Researcher: How can a small helical binder cover a greasy surface that is bordered by charged and polar side chains? That is the problem posed by this site on the DUF3284 domain-containing protein from Allobaculum stercoricanis.

The target sequence is: MQIEVNEVLNVSPEDFYDYMIDTIIEQIEIDLDVQLNREDIKTGYTHRVRSVDQKSGKTTRTRYTIKDAKRPERFVVVFSTAEHTTKVTYEFKPLENGTKTDFLYIMEKTYGDSALEPRGWRAKFSARTTRSRLLRSIKAAQKDCIAKLAEQEQEQEEQD

The starting minibinder, 63 residues long, is: MRRRSRFSLAALARAASLVESGDGADPAAIDRLLDEVADGRYPGGFSELVAVVDSLLDSERDR

Structure prediction before any mutation:
């Protein structure tokens, strides 16, 4: 499966990059019970997590790796198991003197054994519905990013 | 109070990737999970997504 979404956002590359990084930090902190800062999210960062299916007791080991973290232009993360790898690429190009972002999002899934790869209508349906959800989530994230920045600015002014 | 960054595109990609590779699925439950992640309502981390998806796919196993 390969999904590509491109959207122009009314937020700077730096602000949206940091928004996306903050979502990733939060999820890693939940998985590992640690505290991280934005500076910890660097090219070469990696860890493993175990997931246990509560019904079957099946254990899945996933390696999480940051392949590229070039703030604010590009972020690439990879989730790997024994059976498949999912690569997510974020690209942030400045528009209008850096006040907007030409945002590109690419999701690519590859299988270690091509016999495991789903085919036909099921694969097409999954890709179409995933693209629709990604677009909706990107638009919501933009609005949330803008609201968060405005709220932070107000809180600083009130504390002075 | 610090506001959370709720809309993780990485979590959505991870969840969607996991359901693509599964057999035997409850479509309504899968759609609900994917919508929760897309809409910023999923509270868990990356590892919990794997377990939740595996459980949903296991609901239609052969007997």
């Amino acid at each position: 499966m390969q999904i590509e979404v491109n959207e122009v956002l009314n937020v700077s590359p730096e602000d949206f990059y940091d928004y996306m990084i903050d979502t990733i930090i939060e999820q890693i902190e939940i998985d590992l019970d640690v505290q991280l800062n934005r500076e910890d999210i660097k090219t070469g960062y990696t860890h493993r997590v175990r997931s246990v299916d509560q019904k079957s007791g099946k254990t899945t080991r996933t390696r999480y790796t940051i392949k590229d973290a070039k703030r604010p232009e590009r972020f690439v993360v990879v989730f790997s198991t024994a059976e498949h790898t999912t690569k997510v690429t974020y690209e942030f190009k400045p528009l209008e003197n850096g006040t907007k972002t030409d945002f590109l999002y690419i999701m690519e899934k590859t299988y270690g054994d091509s016999a495991l790869e789903p085919r036909g209508w099921r694969a097409k349906f999954s890709a179409r519905t995933t693209r629709s959800r990604l677009l909706r989530s990107i638009k919501a994230a933009q609005k949330d990013c803008i609201a968060k920045l405005a709220e932070q600015e107000q809180e600083q002014e009130e504390q002075d | 109070m610090r506001r959370r960054s709720r809309f993780s595109l990485a979590a959505l990609a991870r969840a969607a990737s996991l359901v693509e590779s599964g057999d035997g699925a409850d479509p309504a439950a899968i759609d609900r999970l994917l919508d929760e992640v897309a809409d910023g309502r999923y509270p868990g981390g990356f590892s919990e997504l794997v377990a939740v998806v595996d459980s949903l796919l296991d609901s239609e196993r052969d007997r």

Modeller: All structures and binding outcomes here are computed, and none comes from measurement. The binder's first helix lies along the target's strands and neighbouring helices, its second faces target R133 and R136, and its third reaches toward target S51. Every substitution is in the binder, and each variant is built on and compared with the incumbent, the best design so far.

Researcher: Might the variant with R14V and G44Q be expected to bind more poorly?

Modeller: No, it should bind better, and it becomes the incumbent. In the first helix, valine gives up arginine's hydrogen bond to target T62 but still touches target F79, an aromatic neighbour that plausibly suits a nonpolar side chain. In a loop, Q44 keeps glycine's backbone hydrogen bond to target Q27. Either substitution could be responsible.

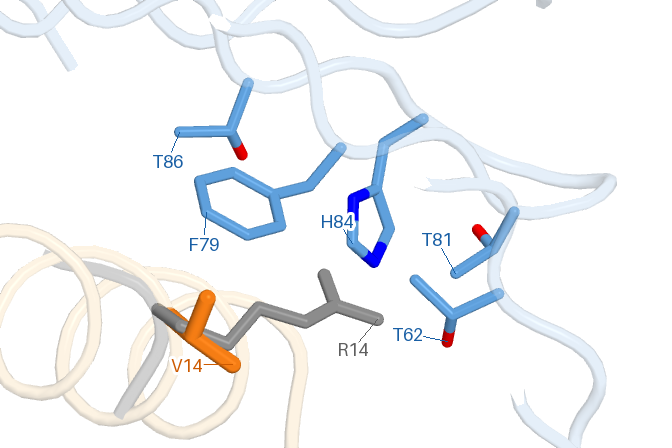
R14V is shown near target T62 and F79, with the old side chain gray, the new one orange and target residues blue. These views use one predicted model apiece and draw its polar contacts as dashes; the text counts only contacts that most of the models share.

Researcher: How does A16K with S47R fare in the predictions?

Modeller: Far worse, so neither is kept. A16 sat against target T130, while S47, in the third helix, hydrogen-bonded through backbone atoms with target D31, R50 and S51. Long, charged side chains may not fit such close quarters, but the variant cannot be placed reliably, so that is a guess.

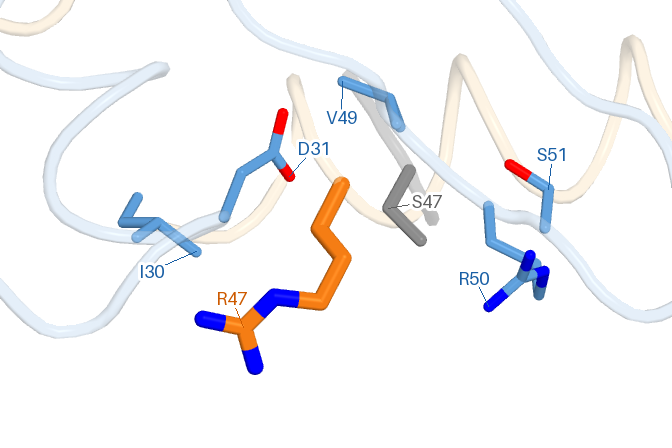
S47R is overlaid on the earlier design's pose, near target D31, R50 and S51.

Researcher: Weaker or stronger, as modelled: A10L with D23E?

Modeller: Stronger, and both carry forward. L10 keeps alanine's contact with target I24 and its backbone hydrogen bond to target Y90, and also reaches target V77. Fuller filling of this hydrophobic space is the likely explanation, since binder loop position 23 has no lasting target contact with either side chain.

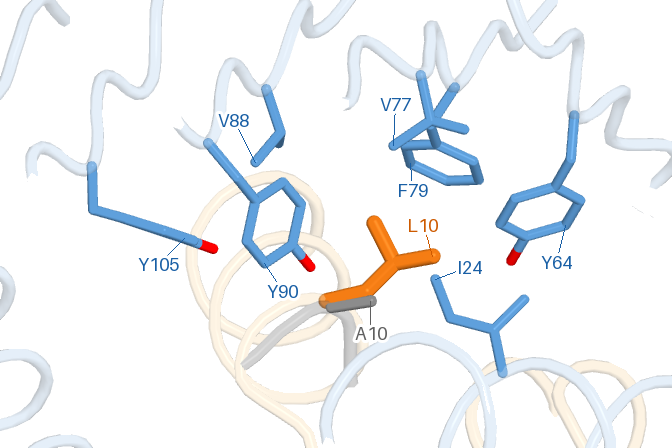
A10L is shown among target I24, V77 and Y90.

Researcher: Do A16I, V19A and S21D reduce the predicted hold?

Modeller: No, the hold becomes firmer, and this is the new incumbent. All lie in the first helix. I16 adds target M107 to alanine's contact with T130. D21 keeps serine's hydrogen bond to target H84, adds another to Y111 and forms a salt bridge with K109. Position 19 stays out of steady contact. Extra nonpolar burial and charge pairing could both contribute.

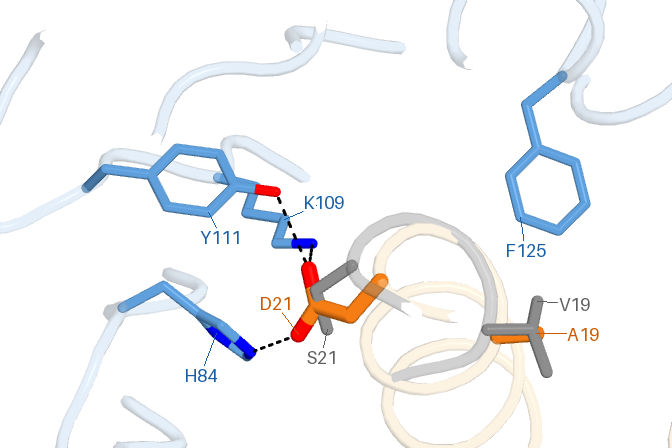
S21D and V19A are shown with target H84, K109, Y111 and F125.

Researcher: Should F7Y with D58E bind more poorly?

Modeller: No, predicted binding is similar, and the incumbent stays. In the N-terminal loop, tyrosine rests against target A140, A141 and D144, just as phenylalanine does. In the third helix, E58 gains a salt bridge to target K58 but remains near the like-charged target D53. The new pairing brings no evident net benefit.

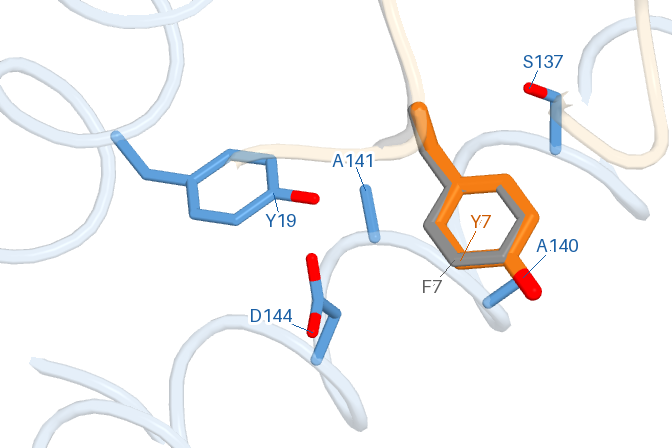
F7Y is shown beside target Y19, A140, A141 and D144.

Researcher: How is R6I with F7Y predicted to compare?

Modeller: It fares worse and is set aside. R6 made backbone hydrogen bonds to target Y19 and D144; isoleucine loses them and touches target E26 instead. Y7 also loses its backbone bond to Y19, and binder R3 lets go of target K148 and E151. Since F7Y was tolerated with D58E, I suspect that the β-branched isoleucine reshapes the loop.

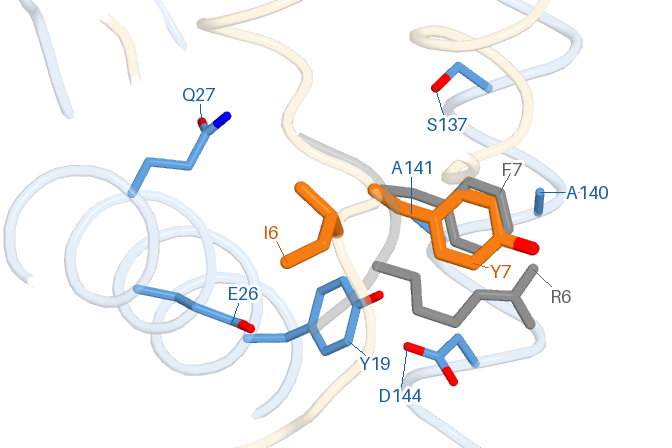
R6I and F7Y are shown with target Y19, E26 and D144.

Researcher: Is L12Y with Y42N expected to be weaker or stronger?

Modeller: Much weaker, so the incumbent stands. Tyrosine keeps L12's contacts with target R133 and L134 and adds T130, while loop residue N42 loses the old ring's glancing contact with target Q27. These small differences do not explain the drop. Crowding at 12 or lost support within the binder at 42 are possibilities.

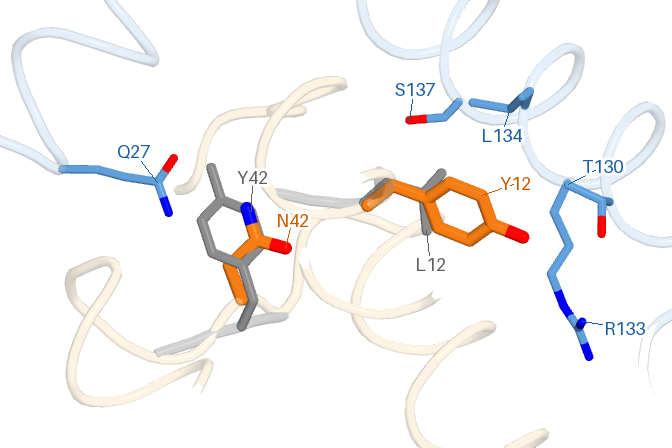
L12Y and Y42N are shown with target Q27, T130, R133 and L134.

Researcher: Does V14K with D58E loosen the modelled hold?

Modeller: Yes, greatly, and both are dropped. E58 again pairs with target K58, as it did in a variant that held level, so suspicion falls on K14. Lysine touches target Y64 as well as valine's partner F79, but puts a charge among aromatic rings without a salt bridge. The original arginine at least had a hydrogen bond to target T62.

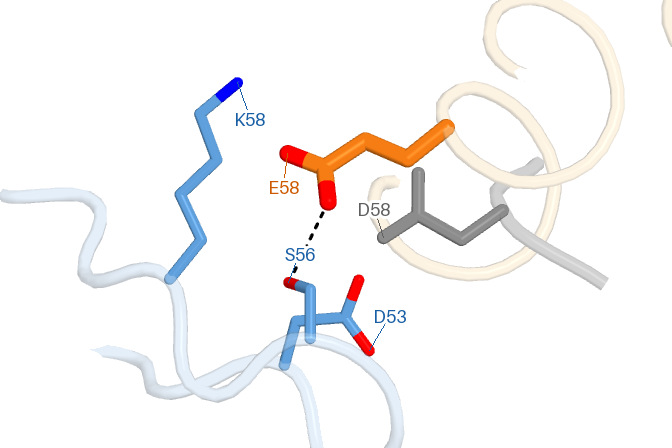
D58E is shown near target D53, S56 and K58.

Researcher: Might R6K, L9G and I16F together be expected to bind more poorly?

Modeller: Yes, far more poorly, and none is retained. L9 nestled among target M20, Y90, F103, Y105, S137 and I138; glycine keeps only the backbone hydrogen bond to Y105, and binder F7 shifts toward the vacancy. K6 trades its backbone bond to target D144 for one to S137, and F16 spreads onto target M1, I3 and S126. Removing leucine from its pocket is the likeliest cost, though it is not isolated.

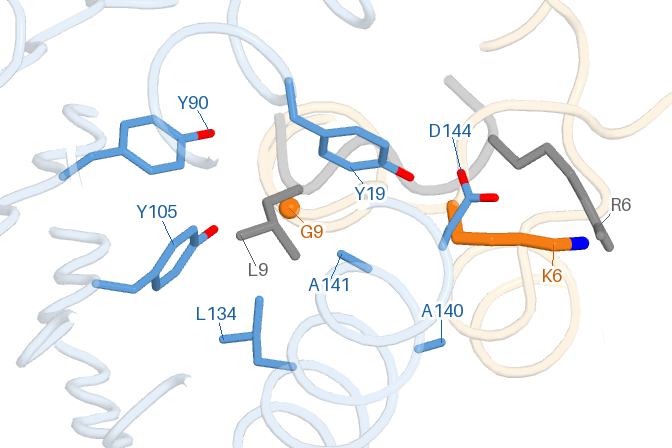
L9G and R6K are shown with target Y19, Y90, Y105 and D144.

Researcher: How do F7Y, D31A and D58E fare in the model?

Modeller: About equally, so the incumbent remains. Y7 preserves phenylalanine's contacts, and E58 pairs with target K58 while leaving S56 and D53. In the second helix, A31 loses the salt bridge to target R133 but keeps the backbone hydrogen bond. F7Y with D58E was also level, so this bridge looks dispensable, perhaps because binder D35 also pairs with R133.

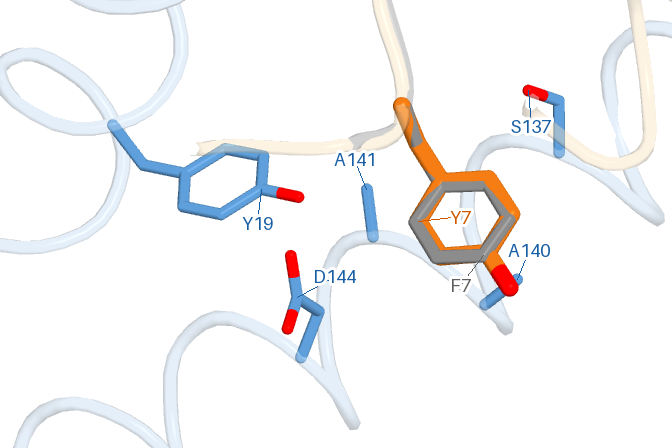
F7Y is shown with target Y19, S137, A140, A141 and D144.

Researcher: Weaker or stronger in prediction: L34Y, S47T and L49Q?

Modeller: Much weaker, with no dependable placement on the target, and all are discarded. L34 lay against target R133, L49 grazed target Q27, and S47 hydrogen-bonded with target D31, R50 and S51. Threonine might crowd that close approach, or replacing the leucines might disturb the binder's core. These causes cannot be separated.

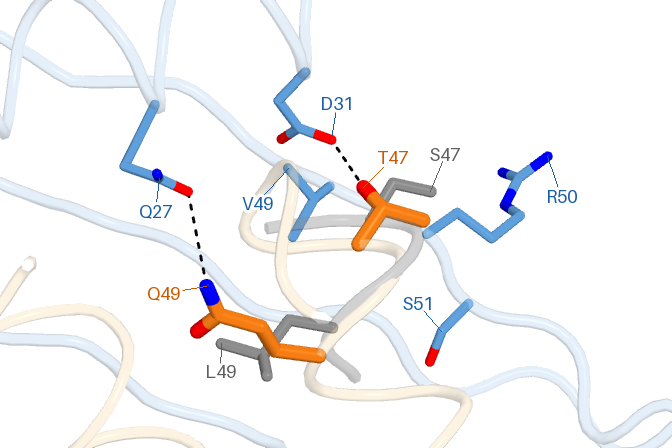
S47T and L49Q are shown with target Q27, D31, R50 and S51.

Researcher: Do A13P and I16V reduce the computed hold?

Modeller: Yes, sharply, so the incumbent is kept. V16 retains isoleucine's partners, target M107 and T130, and P13 adds target V88 and Y105 to alanine's M107 contact. However, proline lacks the amide hydrogen that a helix needs, so strain in the first helix may outweigh the added contact.

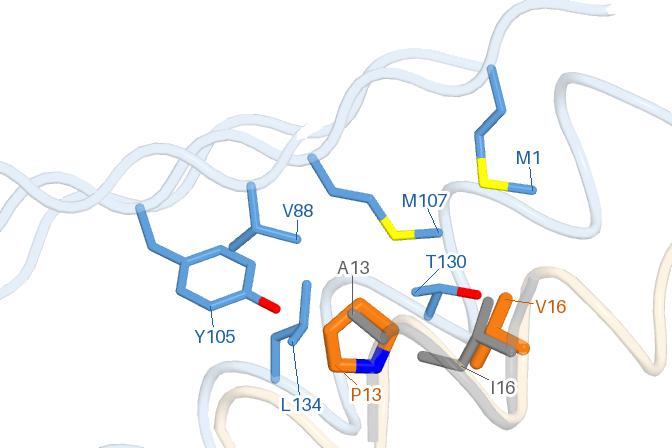
A13P and I16V are shown with target V88, Y105, M107 and T130.

Researcher: Would you expect poorer binding from R3S, L10A and D35S?

Modeller: Yes, much poorer binding is expected, and they are not adopted. S3 loses arginine's salt bridge to target E151, A10 no longer reaches target V77, and S35 only brushes target R133 and R136, where aspartate formed salt bridges. Each shortening removes an interaction, so the cost may be shared.

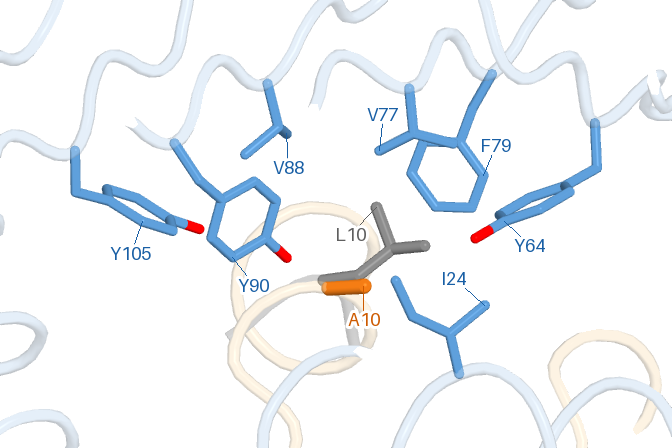
L10A is shown among target I24, V77 and Y90.

Researcher: How does F7Y with S8Y compare in the predictions?

Modeller: It fares far worse and is rejected. Y8 exchanges serine's hydrogen bond to target Q27 for one to E26 and covers more surface. Yet Y7 loses its backbone bond to target Y19, and binder R3 detaches from target K148 and E151. Given F7Y's tolerance elsewhere, bulk at 8 probably displaces the loop.

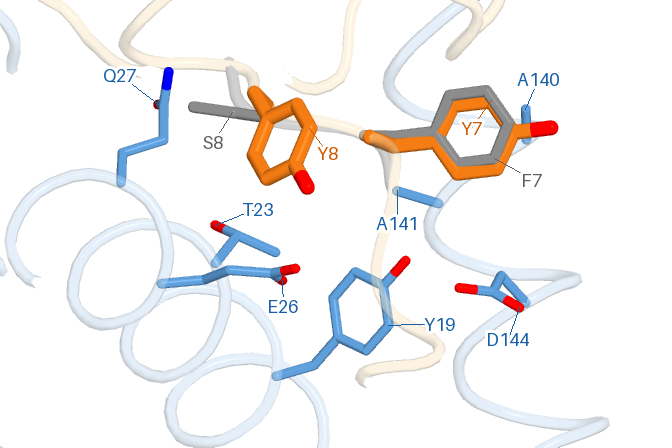
F7Y and S8Y are shown with target Y19, T23, E26 and Q27.

Researcher: Weaker or stronger, as computed: S8D with D39V?

Modeller: Far weaker, leaving the incumbent in place. D8 still touches target T23 but loses the hydrogen bond to Q27, and binder R3 again loses its partners. In the second helix, V39 forfeits the salt bridge to target R136. Either a disturbed loop or the missing charge could account for it.

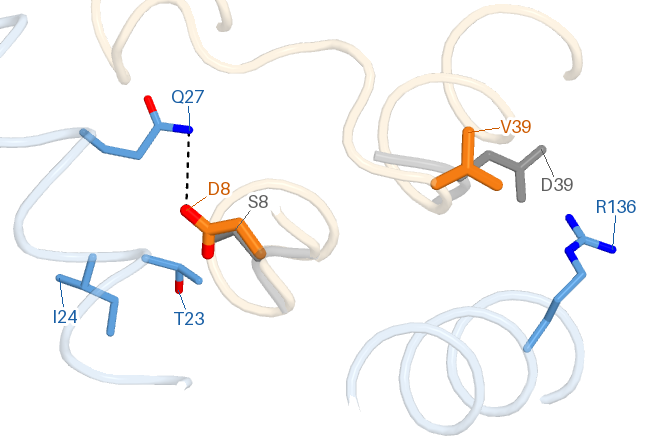
S8D and D39V are shown with target T23, Q27 and R136.

Researcher: Is the predicted hold reduced by D21K with D39T?

Modeller: Yes, severely, and neither is kept. K21 finds a salt bridge with target E83 but abandons aspartate's bonds to target H84, K109 and Y111. T39, like valine, loses target R136. Both substitutions remove an acid that faced a basic residue, which probably matters, though their shares are unknown.

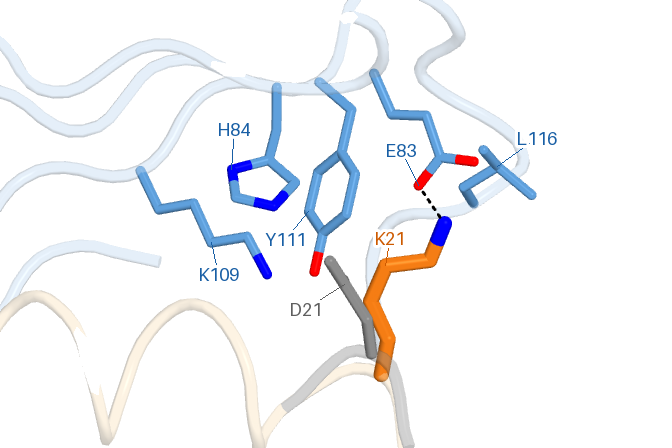
D21K is shown with target E83, H84, K109 and Y111.

Researcher: Which design is best overall?

Modeller: The incumbent carrying A10L, R14V, A16I, V19A, S21D, D23E and G44Q. It is predicted to bind far better than the start, with a confidently modelled interface.

Its sequence is: MRRRSRFSLLALAVAISLAEDGEGADPAAIDRLLDEVADGRYPQGFSELVAVVDSLLDSERDR

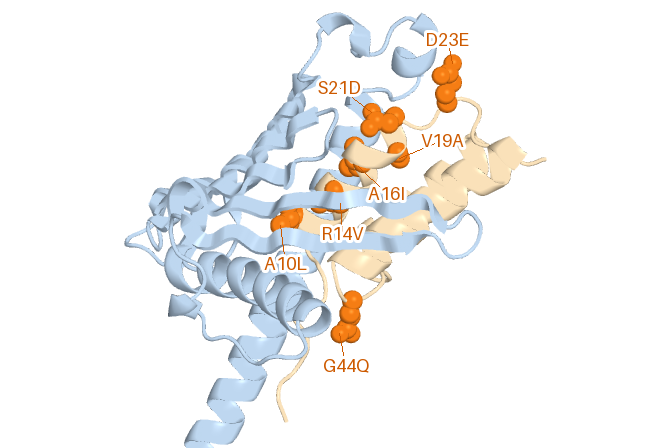
The final complex is shown with the target pale blue, the binder pale orange and side chains that differ from the start as orange spheres.

Researcher: What does this target want from a binder?

Modeller: The predictions favor an unbroken first helix with an aliphatic face: L9 in the pocket by target Y90, F103 and Y105, L10 reaching target V77, L12 against target L134, V14 beside target F79, and A13 and I16 against target M107. Around that face they favor acids opposite the target's basic residues, with E20 and D21 at K109, and D35 and D39 at R133 and R136. The N-terminal loop does best with R3, R6, a small neutral S8 and either phenylalanine or tyrosine at 7. In the third helix, F46 lies against target I28 and Y64, and serine is the safest choice at 47.

Because substitutions came in groups, the individual cautions are inferences. The predictions argue against glycine at 9, proline at 13, lysine at 14, 16 or 21, bulk at 8 or 12, and losing the acid at 39. Charge pairing at binder positions 31 and 58 seems optional, and touching more of the target does not in itself improve predicted binding.